# A nanobody against a Parcubacteria phosphoribosyltransferase

The target is a phosphoribosyltransferase from the Parcubacteria group. Its site combines helical surfaces with loops bearing hydrophobic, polar and charged side chains.

Target sequence: MNIQTNRLINSLAKQVIHLEQPIHVLAICSGGKTVGRHIHKYLKNKGIKSSYFEVWTNIVNGKAEVWKSNFKKKHYVGTALIAEDVIWNGGSVNATKKILKQMKSKKPYVAVILDCNHKADFAVFR

Starting nanobody: QVQLVESGGGPVEAGGSLRLSCAASGRTSGISIMAWFRQAPGKEREFLSVLIWSDGSTSIADSVKGRFTMSRDPAKITVYLQMNGLKPEDTAVYYCAAKLADSRFTYSFLRGLNDWGQGTQVTVSS

Predicted starting complex, target first:
């Protein structure tokens, strides 16, 4: 049971271990928190330089906007990896990408458990 | 907090049709997504379809597109999987899953078999 959840997220984490280090995991909270924390723990256990951050979004006038995040300019070196549990149209992910672009970060990668609509770079189910 | 009960499976001849149901009960007010999966003997769990609760939009996996469709009855908090043109390779246990808007409860399919129901068996004879 907990073993099955770990296996699903490990399957996702294995897909990202080759990205340019350090790998900055940005969890789209709150749904992506478990996924992001687990990926980060997996990377650390493999000796891969990584960090963990949280991004909080809400709906403003029908669009997702970032209202809180602890990811800052000094972290844009390396790879930004956005983690979420399920992606459909990607509103929260797109809002997060806008923040990263304003920080002149490289194009981020997107990892999810369920990719409903072919929006993620890495997924367990699609 | 949310209970999902699949039904409508059974034996069916190749080329035939079945309609599966998944009724949600308990704390259903936060359901944002419902999805169908299946697992055939000796195979990994496979994503089939997803429905966005707010507007009823659906996406169907390529492997079953054209044969399977997903719909809902919002009054009964129930989703359906209409399966047409059934083939022996569709033989599997079929499961439904839900994501709640409160992300603390979004991972029924991630928490392993404890959160997945017993499913409903579909057996397609040749």
């Amino acid at each position: 049971m907990n073993i099955q959840t770990n296996r699903l997220i490990n399957s996702l984490a294995k897909q990202v271990i080759h990205l340019e280090q350090p790998i900055h995991v940005l969890a789209i909270c709150s749904g992506g928190k478990t996924v992001g924390r687990h990926i980060h723990k997996y990377l650390k256990n493999k000796g891969i330089k990584s960090s963990y951050f949280e991004v909080w979004t809400n709906i403003v006038n029908g669009k997702a906007e970032v209202w809180k995040s602890n990811f800052k300019k000094k972290h844009y070196v390396g790879t930004a990896l956005i983690a979420e549990d399920v992606i459909w149209n990607g509103g929260s992910v797109n809002a997060t990408k806008k923040i990263l672009k304003q920080m002149k970060s490289k194009k981020p990668y997107v990892a999810v458990i369920l990719d409903c609509n072919h929006k993620a770079d890495f997924a367990v189910f699609r | 907090q949310v209970q999902l009960v699949e039904s409508g499976g059974g034996p069916v001849e190749a080329g035939g049709s079945l309609r599966l149901s998944c009724a949600a009960s308990g704390r259903t007010s936060g359901i944002s997504i419902m999805a169908w999966f299946r697992q055939a003997p000796g195979k990994e769990r496979e994503f089939l379809s997803v429905l966005i609760w707010s507007d009823g939009s659906t996406s169907i996996a390529d492997s079953v597109k054209g044969r399977f469709t997903m719909s809902r009855d919002p009054a009964k908090i129930t989703v359906y999987l209409q399966m047409n043109g059934l083939k022996p390779e569709d033989t599997a246990v079929y499961y439904c899953a839900a994501k709640l808007a409160d992300s603390r409860f979004t991972y029924s399919f991630l928490r392993g078999l404890n959160d997945w129901g017993q499913g409903t068996q579909v057996t397609v004879s040749s």

Numbering runs sequentially along each chain, without an antibody numbering scheme. All structures are models, and the effects on binding are estimates that no experiment has tested. Each round makes replacements in the parent, the best design so far, and only a variant that outperforms it is carried forward.

## CDR2 and CDR3 across the site

Round 1 introduces S59T and L110M, and the binder is now predicted to bind far less readily. In the parent, Ser59 of CDR2 lies against target Trp88 and hydrogen-bonds to the backbone of target Cys116, while Leu110 of CDR3 rests on target Thr5 and Ile113. The variant cannot be placed reliably, so neither replacement can be singled out.

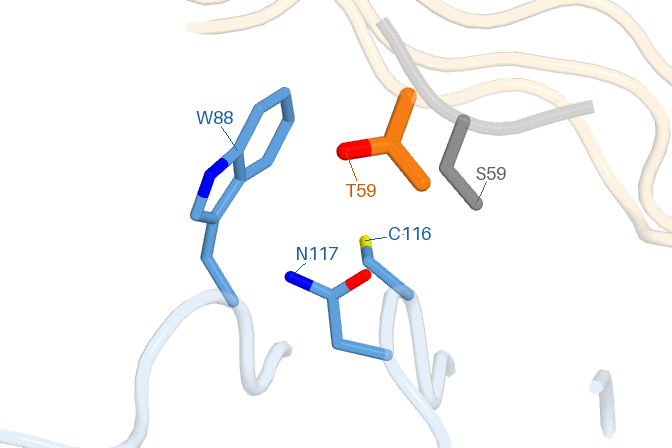
S59T beside target Trp88, Cys116 and Asn117, with the old side chain gray, the new one orange and target residues blue. These views use one predicted model apiece and draw its polar contacts as dashes; the description keeps to bonds found in a majority of the models.

In round 2, S59D with Y107F is likely a large setback. Aspartate brings a charge beside target Trp88, and phenylalanine removes the hydroxyl from a CDR3 residue that only grazes target Thr34. No dependable pose emerges, although the cost of burying a carboxylate is one plausible explanation.

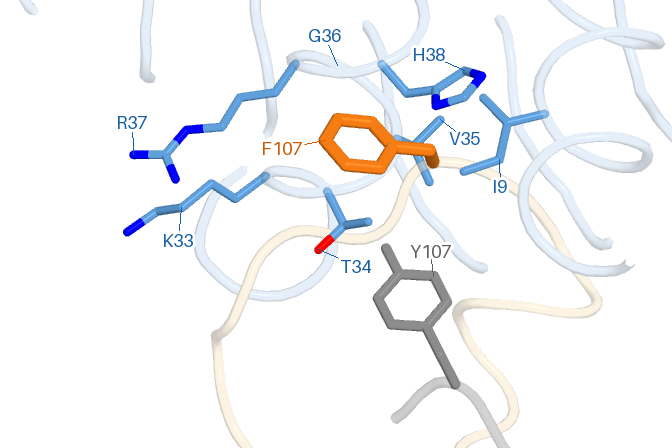
Y107F laid onto the parent's pose, near target Thr34, Val35 and Arg37.

Against the parent, round 3's L110V and R111Y variant ranks about equally for predicted binding. Val110 keeps the contacts with target Thr5 and Ile113 and adds Ile9, while binder position 111 has no steady partner before or after. Binder Phe109 gains packing and a backbone hydrogen bond with target Asp85. Extra contacts, then, need not make a better design.

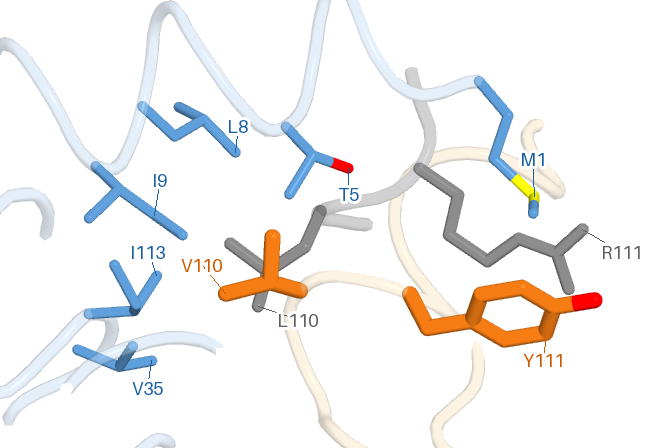
L110V and R111Y with target Thr5, Ile9 and Ile113.

With S103D and L110I in round 4, the binder is expected to bind much as before. Asp103 stays against target Ser30 but loses serine's hydrogen bond. Ile110 keeps target Thr5 and trades Ile113 for Thr34, and binder Leu113 picks up target Leu8. Position 110 appears to tolerate several branched aliphatic side chains.

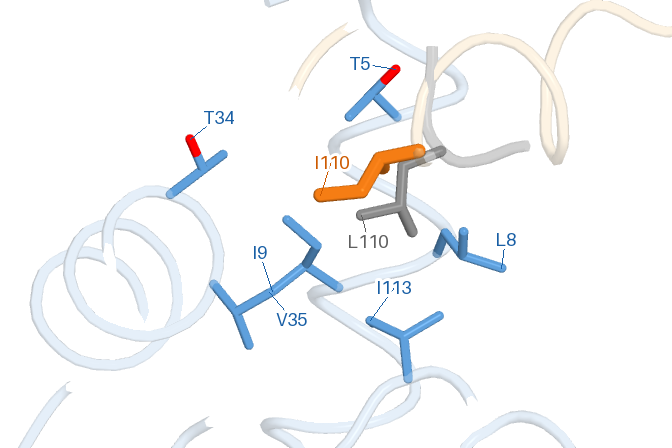
L110I among target Thr5, Leu8, Thr34 and Ile113.

## CDR2 around target Trp88

Round 5's pairing of I52L and S59W is likely a major setback. Both original residues lean on target Trp88, and the variant has no trustworthy pose. Leucine preserves size, whereas tryptophan is much larger than serine, so crowding at position 59 is the more natural suspect.

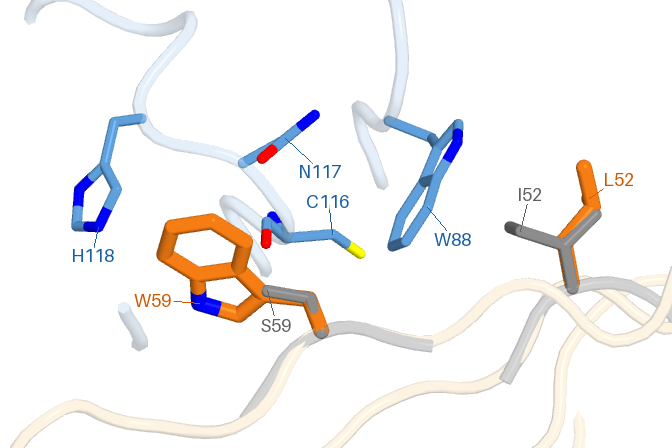
S59W and I52L laid onto the parent's pose, beside target Trp88, Cys116 and Asn117.

In round 6, the V50G and F105Y variant ranks above the parent for predicted binding. Val50 contacts target Trp88 and Cys116, whereas Gly50 only brushes Trp88; position 105 has no steady contact in either form. Elsewhere, binder Ile33 gains target Trp88, and framework Phe37 and Phe47 gain target Leu114 and Cys116 respectively, though binder Phe109 loses Leu114. Removing valine may let its neighbors settle closer, but the replacements are not tested separately. Both pass into the new parent.

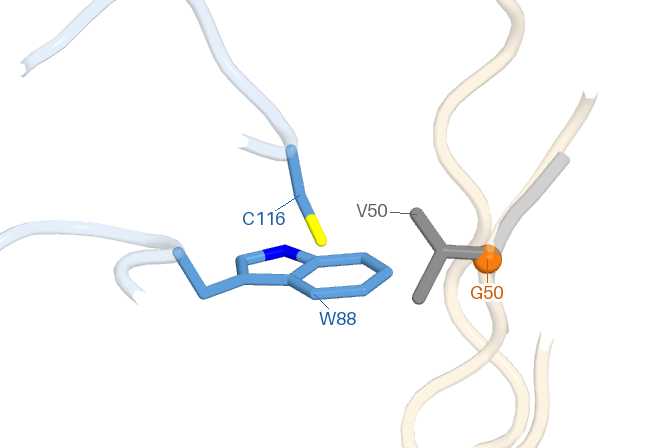
V50G next to target Trp88 and Cys116.

## The target's first helix and the loops of the site

Round 7 brings S57Y and N114I, and the binder is predicted to bind much less readily. Ser57 scarcely reaches target Trp88, while Asn114 lies against target Gln4 and Leu8 and hydrogen-bonds to the Gln4 backbone. A large ring or a branched hydrophobic side chain might fit poorly, but without a reliable pose the cause stays open.

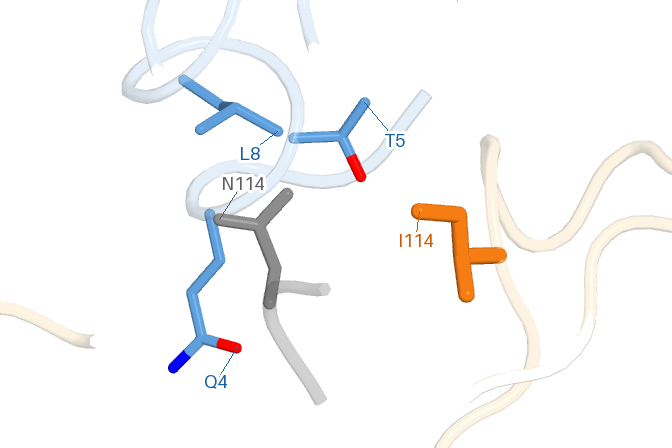
N114I laid onto the parent's pose, near target Gln4, Thr5 and Leu8.

K99R with F109H, in round 8, is likely a severe setback. The parent's Lys99 forms a salt bridge with target Asp85, and both Lys99 and Phe109 contact target Val86. Arginine keeps the charge but changes its geometry, while histidine makes the ring more polar. Either could disturb this patch, and the variant's placement is uncertain.

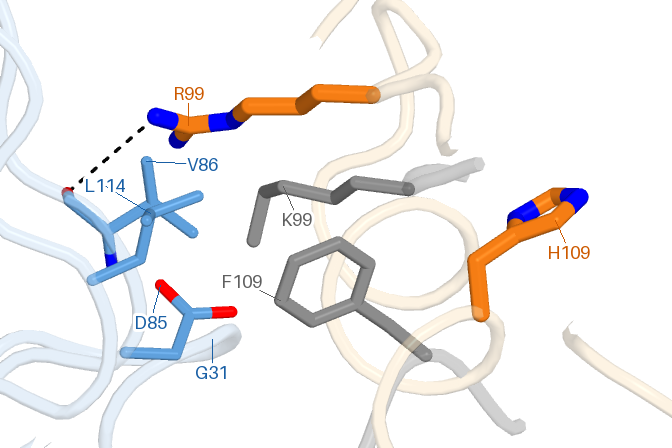
K99R and F109H with target Gly31, Asp85, Val86 and Leu114.

Compared with the parent, round 9's T106S and L110R variant ranks far lower for predicted binding. Thr106 originally meets target Gly31, and Leu110 sits among target Thr5, Thr34 and Ile113. No convincing pose is found. A long, charged arginine plausibly suits that largely nonpolar contact badly, though T106S may contribute.

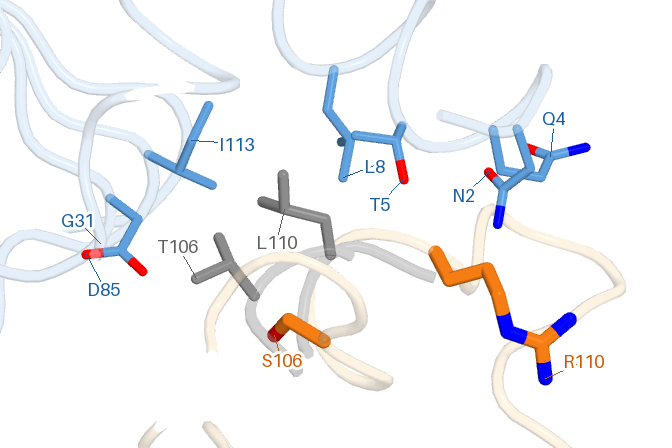
L110R and T106S with target Thr5, Gly31, Asp85 and Ile113.

Given S59T and T106V in round 10, the binder is expected to bind less readily. Thr59 retains target Trp88 and the bond to the Cys116 backbone, but lacks the hydrogen bond this parent's serine makes to target Asn117. Val106 leaves target Gly31. Binder Tyr107 also loses target Met1, and binder Asn114 its bond to target Gln4. Even modest replacements can alter contacts across the site.

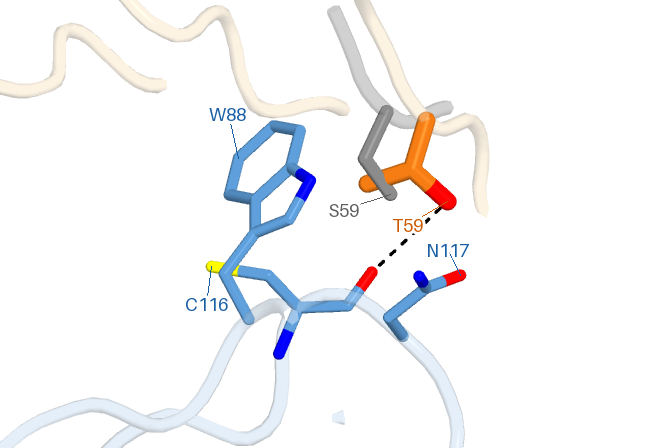
S59T beside target Trp88, Cys116 and Asn117.

## CDR1 and CDR2 at the hydrophobic patch

In round 11, I33M with N114G is likely an improvement. Ile33 of CDR1 touches only target Trp88, whereas the longer, flexible Met33 spans Val86, Trp88 and Cys116. Gly114 gives up the contacts with target Gln4 and Leu8, so these appear dispensable here. Broader hydrophobic packing may explain the gain, although glycine could also ease the CDR3 backbone. This variant becomes the parent.

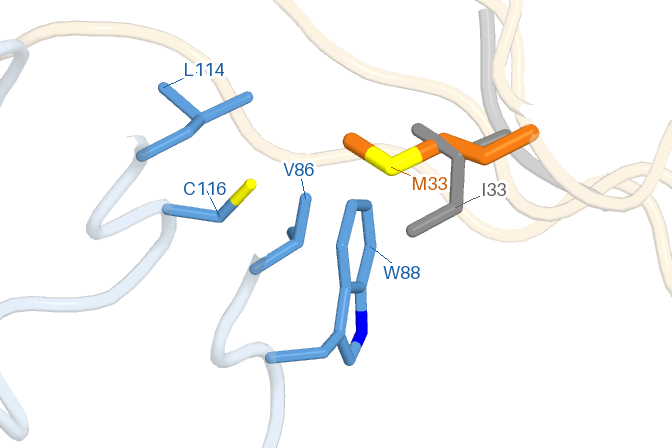
I33M against target Val86, Trp88, Leu114 and Cys116.

Round 12's S59W and Y107R variant ranks far below the parent for predicted binding. Ser59 hydrogen-bonds to target Asn117 and the Cys116 backbone, while Tyr107 only skims target Ile113. The variant finds no dependable pose. A second collapse involving Trp59, with a different companion, strengthens the suspicion that there is little room here.

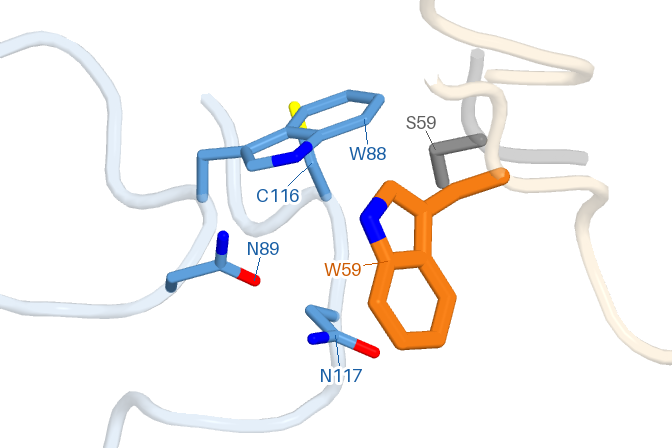
S59W near target Trp88, Asn89, Cys116 and Asn117.

Round 13 introduces M33V and S108T, and the binder is predicted to bind far less readily. Val33 keeps target Trp88 but loses Val86 and Cys116. Thr108 comes faintly into contact with target Gly31 and Asp85, where serine has no steady partner, and the pose shifts. Alongside round 11, this suggests that reach matters at position 33.

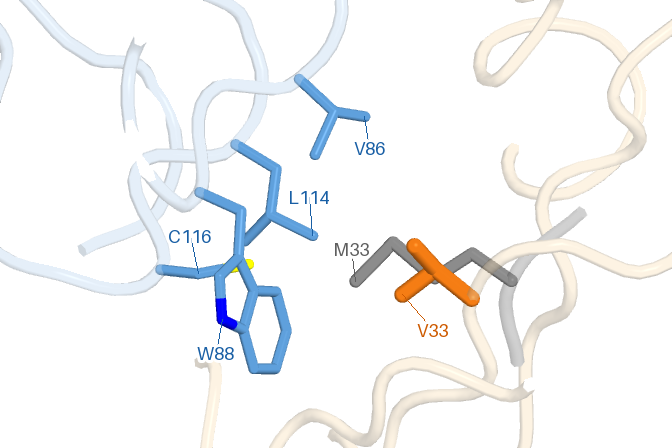
M33V with target Val86, Trp88, Leu114 and Cys116.

## The Ser30 loop, Trp88 and the target's amino terminus

I52L with T106D, in round 14, is likely an improvement. Leu52 rests on target Trp88 just as isoleucine does. Thr106 has no steady contact in this parent, whereas Asp106 hydrogen-bonds to target Ser30, despite lying near the similarly charged target Asp85. The bond may outweigh the repulsion, or leucine may fit better. Both replacements are carried forward, and leucine's acceptance further implicates S59W in round 5.

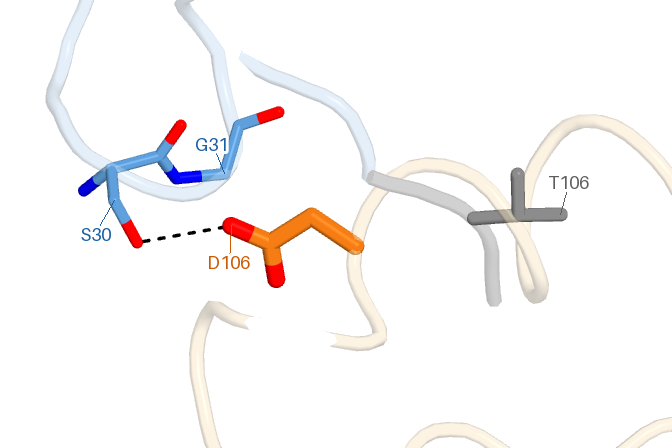
T106D near target Ser30 and Gly31, with the old binder laid onto the new pose.

Set against this parent, round 15's S59R and L113Y variant ranks lower for predicted binding. Arg59 lies along target Trp88 and Asn117 but loses the bond to the Cys116 backbone, and binder Phe47 also loses Cys116. Of leucine's glancing contacts with target Leu8, Ile113 and Phe125, Tyr113 keeps only the first. The missing hydrogen bond is a plausible contributor.

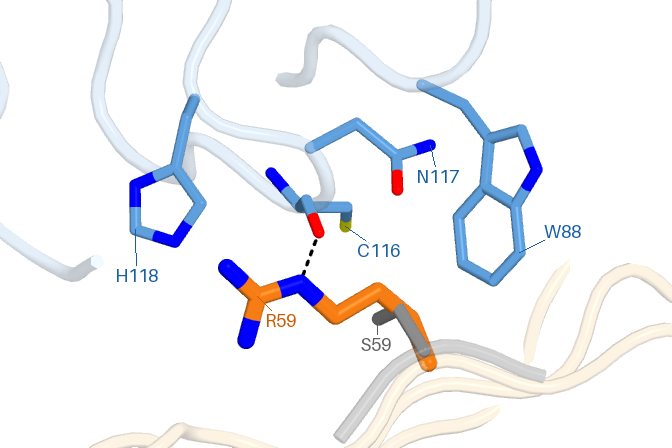
S59R beside target Trp88, Cys116, Asn117 and His118.

With L52F and R111Y in round 16, the binder is expected to bind less readily. Phe52 still meets target Trp88, but Tyr111 loses arginine's contact with target Asn2, and binder Leu110 slips off target Thr34. R111Y is part of a neutral pair in round 3, when arginine has no steady partner. Its cost may therefore depend on the parent, or the larger Phe52 may be responsible.

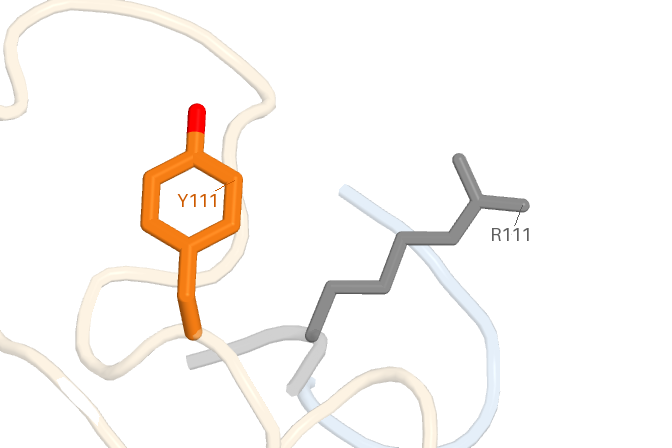
R111Y with the old binder laid onto the new pose and no target residue close enough to draw.

In round 17, S57V with D115N is likely a wash. Binder position 57 still only grazes target Trp88, and Asn115 contacts target Gln4 as aspartate does, suggesting that this contact needs no charge. Binder Met33 loses target Cys116 without an evident net penalty. The parent is retained.

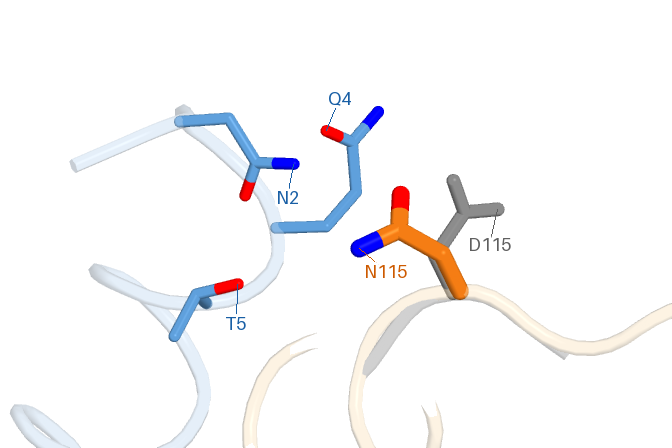
D115N near target Asn2, Gln4 and Thr5.

Round 18's L51M and S103L variant ranks below the parent for predicted binding. Position 51 remains at the fringe of target Trp88. Leu103 turns a faint contact with target Ser30 into packing and a backbone hydrogen bond. These contacts do not explain the decline.

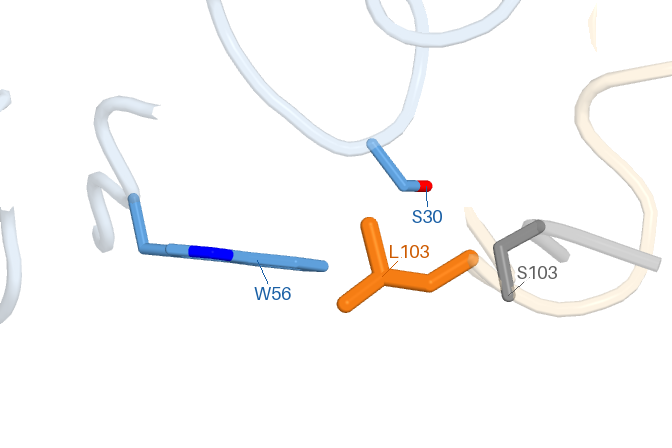
S103L with target Ser30 and Trp56.

## The interface as a whole

The best design comes from round 14 and carries I33M, V50G, I52L, F105Y, T106D and N114G. Its predicted binding is far better than that of the starting nanobody, and its interface is modeled with confidence.

Final sequence: QVQLVESGGGPVEAGGSLRLSCAASGRTSGISMMAWFRQAPGKEREFLSGLLWSDGSTSIADSVKGRFTMSRDPAKITVYLQMNGLKPEDTAVYYCAAKLADSRYDYSFLRGLGDWGQGTQVTVSS

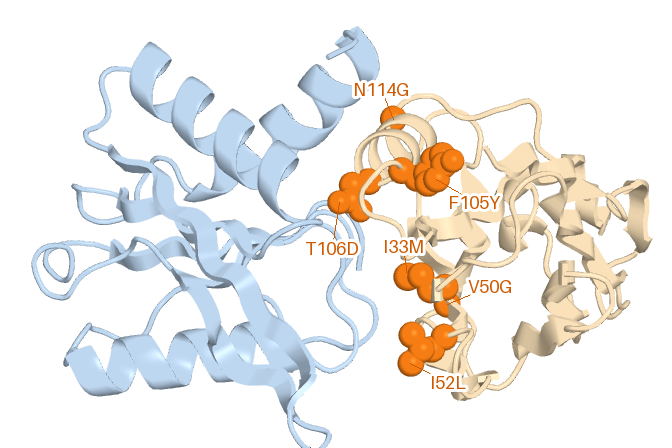
The final complex, with the target pale blue, the binder pale orange and side chains that differ from the start as orange spheres.

The predictions favor hydrophobic coverage of target Val86, Trp88, Leu114 and Cys116. The binder supplies a long, flexible Met33, an aliphatic Leu52 and the rings of Phe37, Phe47 and Phe109, with Gly50 perhaps making room. A branched aliphatic residue at binder position 110 suits the patch around target Thr34 and Ile113.

The favored polar contacts are a small Ser59 bonded to the target's Cys116 backbone, Lys99 paired with target Asp85, and Asp106 bonded to target Ser30. Binder Tyr107 and Arg111 cover the target's amino terminus.

Because replacements come in pairs, lessons about single positions remain inferences. The most consistent is to keep binder Ser59, since every variant that changes it is predicted to bind worse. The predictions also argue against shortening Met33, placing arginine at position 110, or altering Lys99 and Phe109 together.